A glycine lay at the edge of a strand in this site on bacterial cytidine deaminase, leaving a patch of surface with no side chain. Nearby were hydrophobic residues from a helix and the strands, and an acidic glutamate. The binder was a nanobody, numbered here sequentially along its chain.

The target: MKVDDILIEKARQAREHAYAPYSGFKVGAALLAQNGEIYTGCNVENASYGLTSCAERNAVFKAVCAGERKFERLALVTDLVNPAAPCGACRQVLAEFAPDLTVIMANTRGEKRITTVRELLPYAFTPADLKEVSNSYRLIEQK

The starting nanobody: QVQLQESGGGLVQPGGSLRLSCAASGTIVRDFNMGWYRQAPGKERELVASISISGALRYAESVEGRFTISRDNVKNTLYLQMNSLKPEDTAMYYCRDIVLQSWGQGTQVTVSS

This is the structural model for those sequences.
């Protein structure tokens, strides 16, 4: 038994709760934190499509709200023939916390592809970019 | 079926050291987040130390600098090296596969004069 199989199964179970009345596209996510806890999510659509929240984003937010911000593996489960990748906005959300996060993109038919957030979003805007700005501000104030 | 067997507990004087071992079968200690937990009488079980699948280490504040978690992938064994032991460390110590939520039966550590 491998951790990836557990994550895929938990993501599959979470997918069953998706609220996707507009697209019919259901996604489940399972996020492994460094403490060994697994946080699940599913997509939640909104009539205003820009307010839709993806499965992996909801899983990250659940983990952060539980006090965990360090992540090691993520499984996404869809029912597409070719397993779906995270959308661009969700890639940025993942990159905020875990640019080296392993992402398992699986379907309900036994297919999977494995990548990392860094491969999915090269040159992401990172917290380090903001720390450089903050440090410059503090140096100016000291003068 | 996951089985975890702890050993190495015992009676030790304050300031002493013990090394706990957890022999695993039905799982591979490198492939799962593993941890040591402890339970003192009348208290809830608490995390002492954990090691993630990537090797990231986490310690309870009360043991940091004194305890070291490690694993031997050849022997499929998880370890807890406990140095500078204090009476407050007296507890039953449990090995856990955190992802599979499997527990060992525990080994008693008693720190007293």
């Amino acid at each position: 038994m491998k951790v990836d199989d557990i994550l895929i199964e938990k993501a599959r179970q979470a997918r069953e709760h998706a609220y996707a009345p507009y697209s019919g596209f259901k996604v489940g996510a399972a996020l492994l934190a460094q403490n060994g806890e697994i946080y699940t999510g599913c997509n939640v659509e909104n009539a205003s499509y820009g307010l839709t929240s993806c499965a992996e984003r909801n899983a990250v937010f659940k983990a952060v709200c539980a006090g965990e911000r360090k992540f090691e593996r993520l499984a996404l489960v869809t029912d597409l023939v070719n397993p779906a990748a995270p959308c661009g906005a969700c890639r940025q959300v993942l990159a905020e916390f875990a640019p080296d996060l392993t992402v398992i993109m699986a379907n309900t038919r036994g297919e999977k592809r494995i990548t990392t957030v860094r491969e999915l979003l090269p040159y992401a805007f990172t917290p380090a970019d903001l720390k450089e700005v903050s440090n410059s501000y503090r140096l100016i104030e000291q003068k | 079926q996951v089985q975890l067997q702890e050993s190495g507990g015992g009676l030790v004087q304050p300031g002493g050291s013990l090394r706990l071992s957890c022999a695993a079968s039905g799982t591979i200690v490198r492939d799962f987040n593993m941890g040591w937990y402890r339970q003192a009488p009348g208290k809830e079980r608490e995390l002492v130390a954990s090691i993630s699948i990537s090797g990231a280490l986490r310690y309870a504040e009360s043991v940091e600098g004194r305890f070291t978690i490690s694993r031997d992938n050849v022997k499929n064994t998880l370890y807890l090296q406990m140095n500078s032991l204090k009476p407050e460390d007296t507890a039953m110590y449990y090995c856990r596969d955190i992802v599979l939520q499997s527990w060992g039966q525990g080994t008693q550590v008693t720190v007293s004069s």

Every structure and binding outcome here was computed, and none was measured. Mutations were made on the binder, always on the running best.

## Round 1: Position 33

With tryptophan in place of Asn33, in CDR1, predicted binding was reduced. The asparagine had hydrogen-bonded to the backbone of the target's Gln34 and rested against its Gly36. The variant could not be placed reliably, perhaps because an indole was too large for so close an approach.

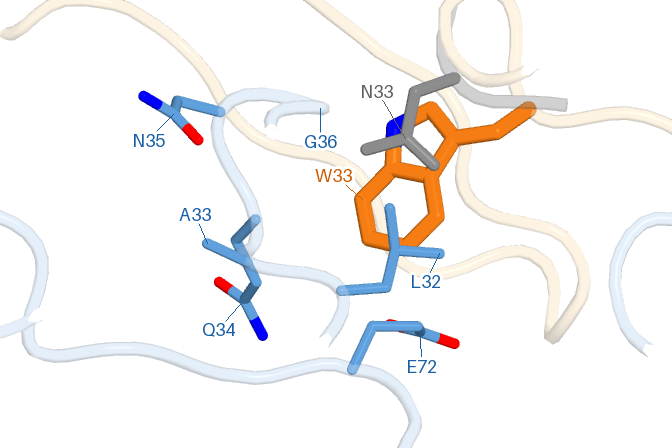
Tryptophan in place of Asn33 near Gln34 and Gly36, with the old side chain gray, the new one orange and the target's residues blue. Dashes in these pictures mark polar contacts in a single prediction; a bond that most other predictions lack is treated as absent in the text.

## Round 2: Position 33 again

With valine in place of Asn33, predicted affinity rose sharply. Valine gave up the hydrogen bond but still lay against Gly36. Meanwhile the binder's Ile53 moved from the target's Arg73 to Val3, and the backbones of Ile53 and Ser54 gained hydrogen bonds to the target's Glu72. A compact, nonpolar side chain may have let CDR2 settle better. This became the running best.

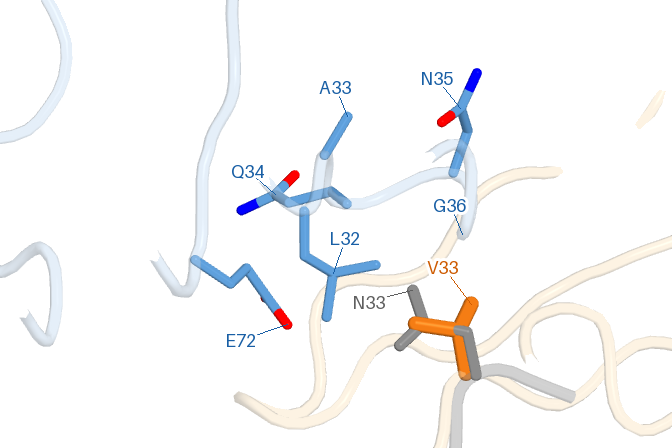
Valine in place of Asn33, beside the target's Gln34, Gly36 and Glu72.

## Round 3: Position 32

Arginine in place of Phe32 made a poorer predicted binder. The ring had covered the target's Met1, Lys2, Val3 and Ile6. Arginine hydrogen-bonded to the Met1 backbone and kept Lys2 and Val3, but lost Ile6. A charged group probably suited this largely greasy patch less well.

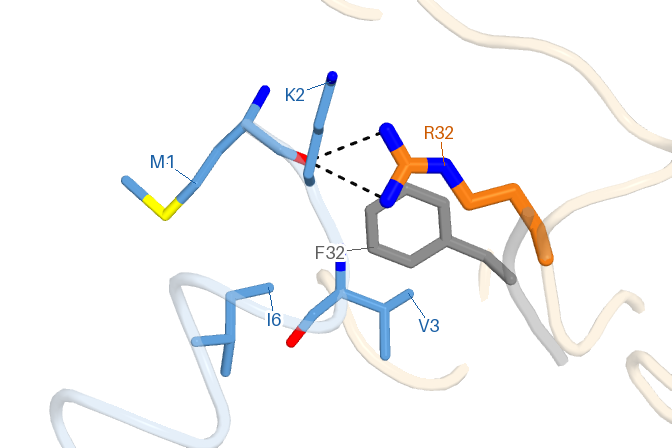
Arginine in place of Phe32, with the target's Met1, Lys2, Val3 and Ile6.

## Round 4: Positions 54 and 99

Isoleucine in place of Ser54, together with threonine in place of Val99, lowered predicted affinity. In CDR2, serine's hydrogen bonds to Glu72 gave way to simple packing. In CDR3, valine had pressed against Ile6, whereas threonine only grazed Val3, Leu32, Gly36 and Ile38 of the target. Either loss could have been responsible.

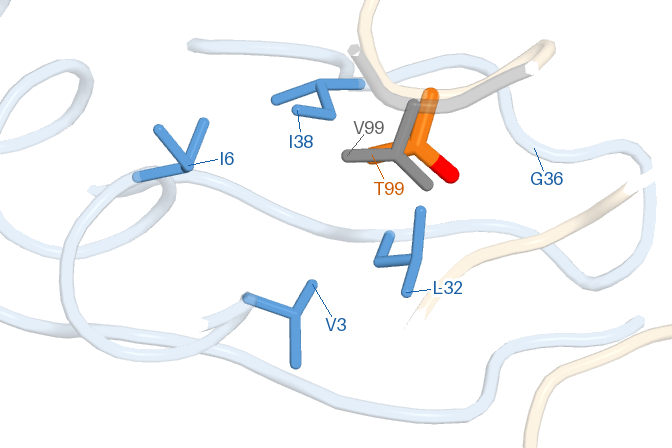
Threonine in place of Val99, among the target's Val3, Ile6, Leu32, Gly36 and Ile38.

## Round 5: Position 52

The modelled interface deteriorated badly with leucine in place of Ser52. Serine had sat against Gln34 and hydrogen-bonded to Glu72, and without it no dependable binding mode emerged. Leucine lacks the hydroxyl and probably crowded this polar spot.

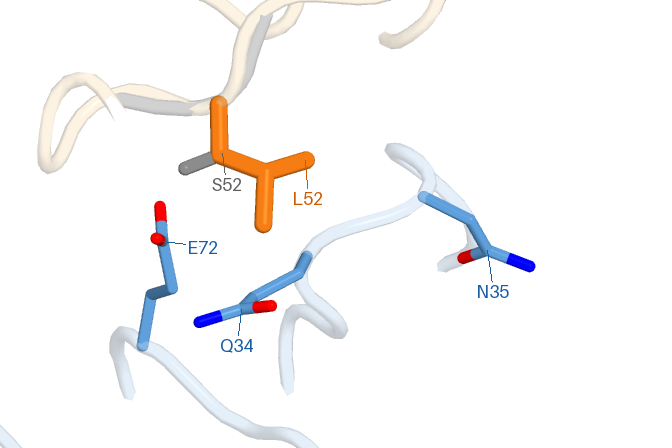
Leucine in place of Ser52, laid onto the earlier design's pose near the target's Gln34, Asn35 and Glu72.

## Round 6: Positions 54 and 98

Lysine in place of Ser54 and methionine in place of Ile98 improved predicted binding. Lysine kept the backbone hydrogen bond to Glu72, packed along that residue, and reached further to hydrogen-bond with the target's Thr102 and Asp100 backbone. Methionine only brushed Asn35 and Gly36, where isoleucine had packed against Gly36. The binder's Val33 gained Gln34, while its Arg58 lost a salt bridge to the target's Glu68. A long, positive side chain plausibly suited these acidic surroundings, though the mutations were not tested separately. Both were carried forward.

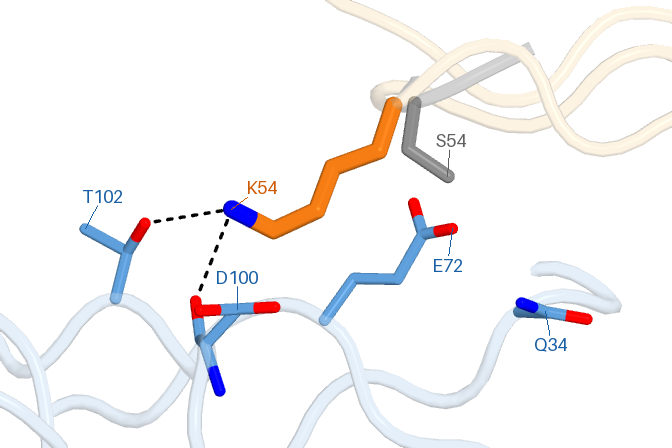
Lysine in place of Ser54, with the target's Glu72, Asp100 and Thr102.

## Round 7: Positions 32 and 52

With leucine in place of Phe32 and arginine in place of Ser52, the nanobody was far less likely to bind, by the model. No convincing complex formed. The pair removed both the ring on the target's first helix and a hydroxyl bonded to Glu72, so the cost could not be assigned to either.

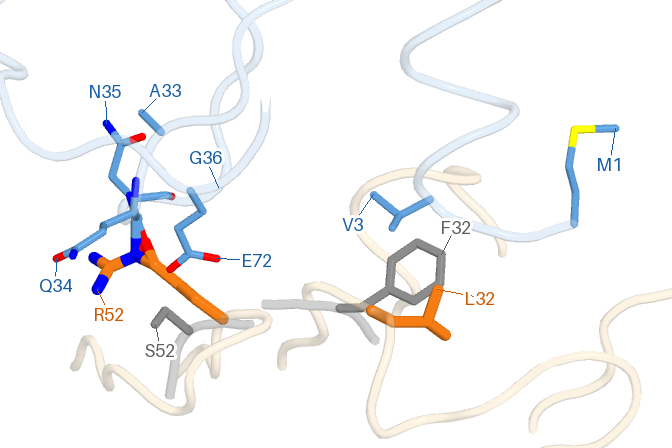
Leucine in place of Phe32 and arginine in place of Ser52, near the target's Val3, Gln34 and Glu72.

## Round 8: Positions 33 and 54

Predicted affinity fell steeply with histidine in place of Val33 and serine in place of Lys54. Valine had fitted against Gln34, Asn35 and Gly36, and lysine had reached Asp100 and Thr102; the variant had no trustworthy pose. Because serine had been tolerated earlier, the ring at 33 was the likelier cause, though this remained an inference.

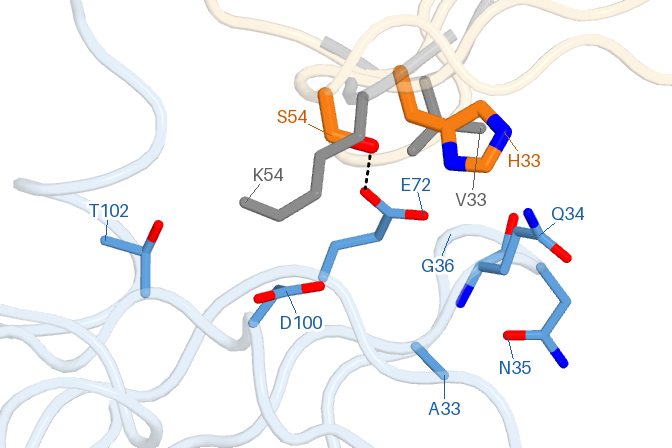
Histidine in place of Val33 and serine in place of Lys54, near the target's Gly36, Glu72 and Thr102.

## Round 9: Positions 30 and 99

Lysine in place of Arg30, with isoleucine in place of Val99, gave a better predicted binder. Neither residue at 30 made lasting contact with the target. At 99, valine had by now been resting on Gly36, and isoleucine added Val3 and Leu32, although the binder's Phe32 lost Lys2 and its Leu100 lost its packing on Ile6. The extra carbon may have filled a hydrophobic hollow, but its effect was not isolated. The pair joined the running best.

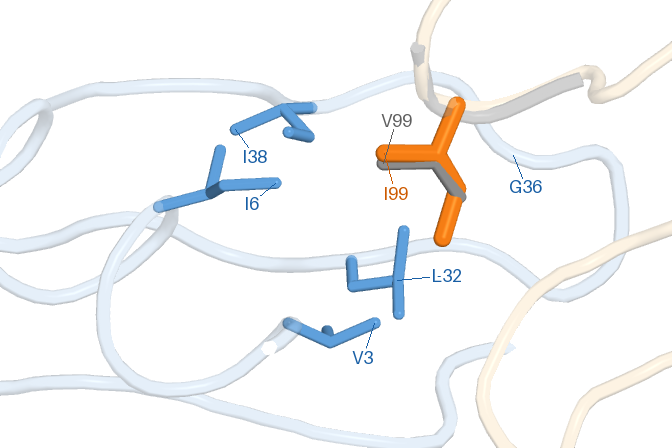
Isoleucine in place of Val99, with the target's Val3, Leu32 and Gly36.

## Round 10: Positions 54 and 100

Tyrosine in place of Lys54 and methionine in place of Leu100 greatly reduced predicted binding. Tyrosine still hydrogen-bonded to Glu72, Asp100 and Thr102, and methionine packed against Met1 and Ile6, which leucine had scarcely reached. The binder's Ile99 lost Gly36. That loss or the missing positive charge may have mattered, but the contacts did not explain so large a drop.

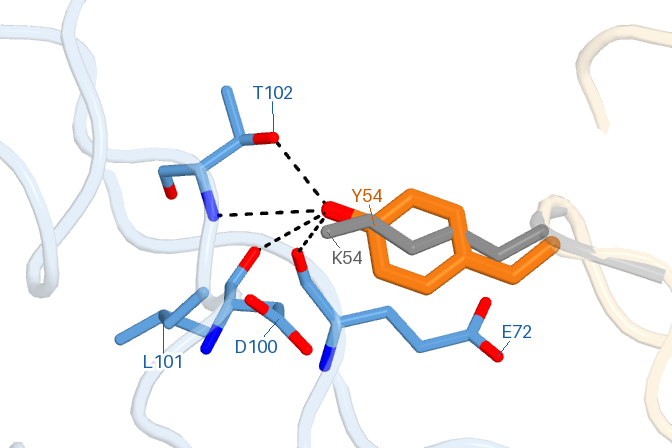
Tyrosine in place of Lys54, beside the target's Glu72, Asp100 and Thr102.

## Round 11: Position 99

With glutamine in place of Ile99, the modelled interface deteriorated. Glutamine retained Val3 and Leu32 and traded packing on Gly36 for a hydrogen bond to its backbone. Neighbouring contacts shifted, with the binder's Phe32 losing Ile6 and its Ile53 losing the target's Leu32. The new bond probably did not repay putting an amide among hydrophobic residues.

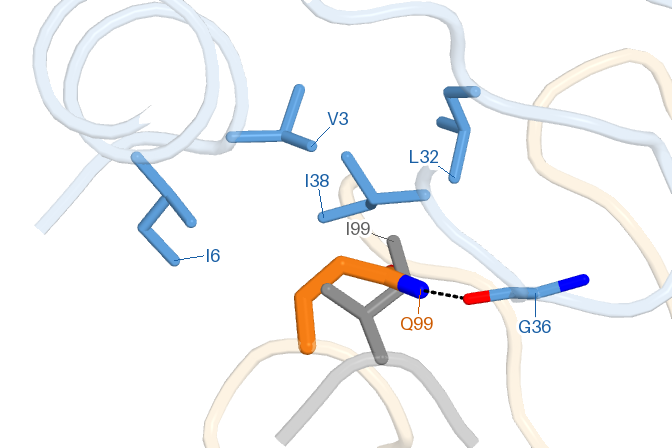
Glutamine in place of Ile99, with the target's Val3, Leu32 and Gly36.

## Round 12: Position 32

Isoleucine in place of Phe32 left the design less likely to bind, by the model. Phenylalanine had spanned Val3 and Ile6, but isoleucine held no consistent contact. The binder's Ile99 also lost Gly36, while its Leu100 regained Ile6. Hydrophobicity alone seemed insufficient without the ring's reach.

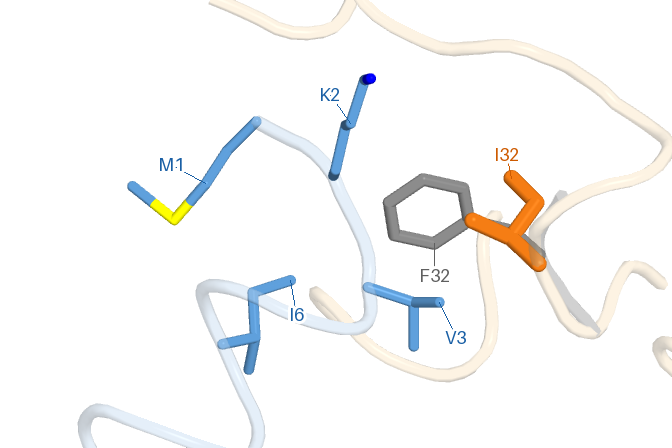
Isoleucine in place of Phe32, near the target's Val3 and Ile6.

## Round 13: Position 99

Phenylalanine in place of Ile99 produced a much poorer predicted binder. Isoleucine had nestled against Val3, Leu32 and Gly36, whereas this variant found no reliable placement. The hollow was presumably too tight for a ring.

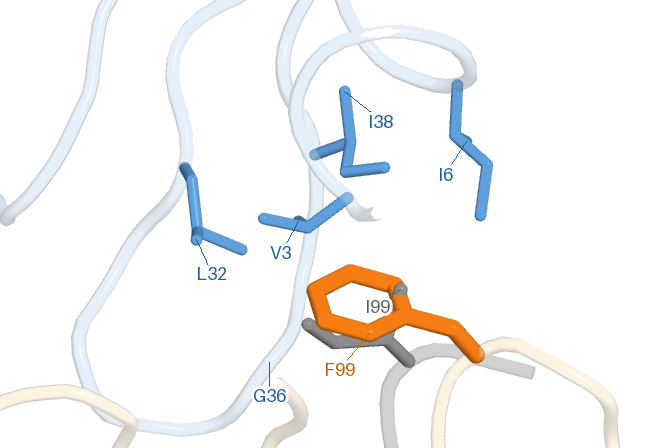
Phenylalanine in place of Ile99, near the target's Val3, Leu32 and Gly36.

## Round 14: Position 56

Predicted affinity fell with proline in place of Ala56. Alanine had only skimmed Gln34 and Glu72. Proline packed against Gln34 and the binder's Leu100 gained Ile6, but its Ile53 lost the target's Leu32. Proline's constrained backbone may have disturbed CDR2.

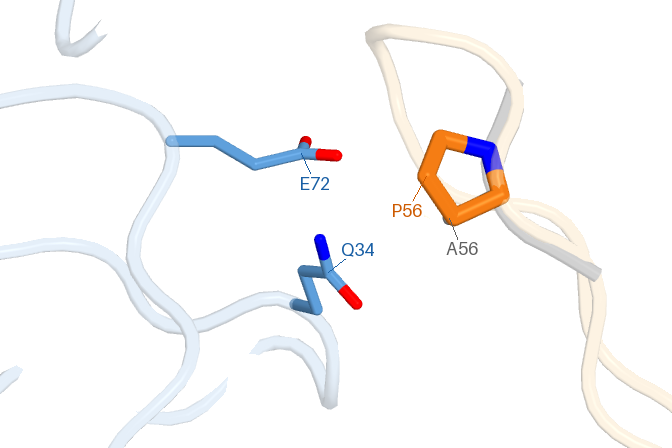
Proline in place of Ala56, with the target's Gln34 and Glu72.

## Round 15: Position 98

Leucine in place of Met98 left predicted binding essentially unchanged. Both made only glancing contact with Asn35 and Gly36, which suggested a peripheral position. The binder's Leu100 picked up Ile6 without evident benefit, and methionine stayed.

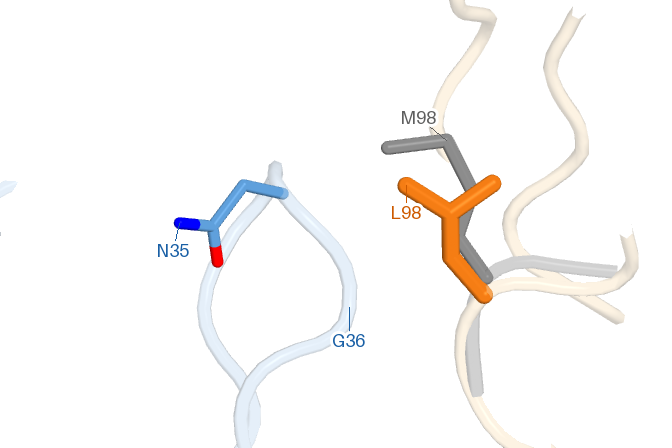
Leucine in place of Met98, beside the target's Asn35 and Gly36.

## Round 16: Position 99

With leucine in place of Ile99, predicted binding was severely reduced. Leucine kept Val3 but left Leu32 and Gly36 for Ile6 and Ile38. The binder's Val33 lost Asn35, while its Ala56 gained Gln34. Since the two side chains are isomers, the position of the branch apparently mattered.

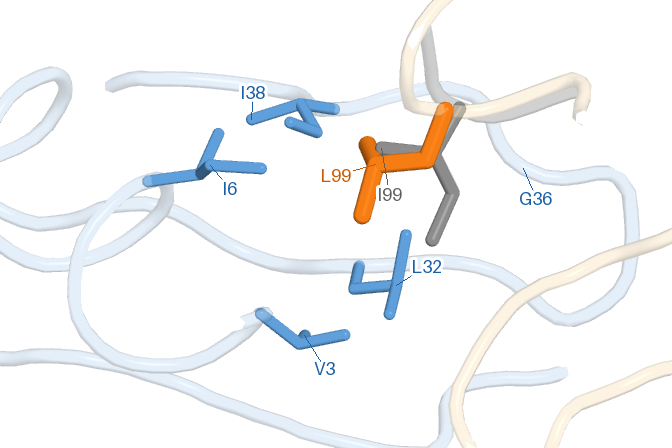
Leucine in place of Ile99, among the target's Val3, Ile6, Leu32, Gly36 and Ile38.

## The overall best

The best design came from round 9 and carried Lys30, Val33, Lys54, Met98 and Ile99. It was a far better predicted binder than the start, with a confidently modelled interface.

Its sequence: QVQLQESGGGLVQPGGSLRLSCAASGTIVKDFVMGWYRQAPGKERELVASISIKGALRYAESVEGRFTISRDNVKNTLYLQMNSLKPEDTAMYYCRDMILQSWGQGTQVTVSS

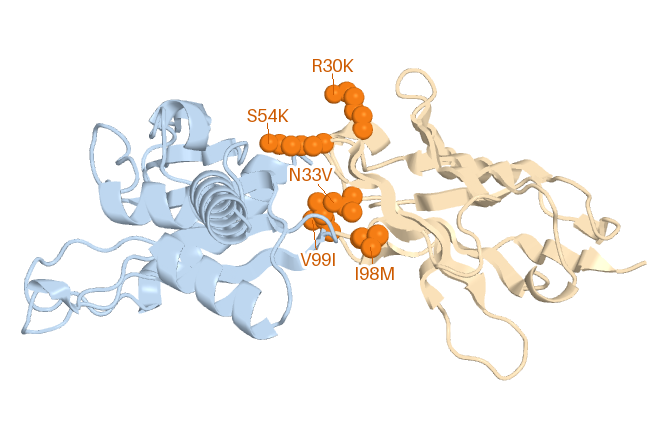
The final complex, with the target pale blue, the binder pale orange and side chains that differ from the start as orange spheres.

On the hydrophobic side of the site, the predictions favored an aromatic Phe32 across the target's Val3 and Ile6, a compact Val33 against Asn35 and Gly36, and a beta-branched Ile99 against Val3, Leu32 and Gly36. On the polar side, they favored a small Ser52 bonded to Glu72, with Ile53 binding that glutamate through its backbone while packing on Val3 and Leu32. A long, positive Lys54 reaching Asp100 and Thr102 completed the set, though it was never tested alone.

The predictions disfavored rings at 33 and 99, glutamine or leucine at 99, bulk at 52, proline at 56, and giving up the ring at 32. Fit appeared to matter more than simply adding hydrogen bonds or hydrophobic bulk.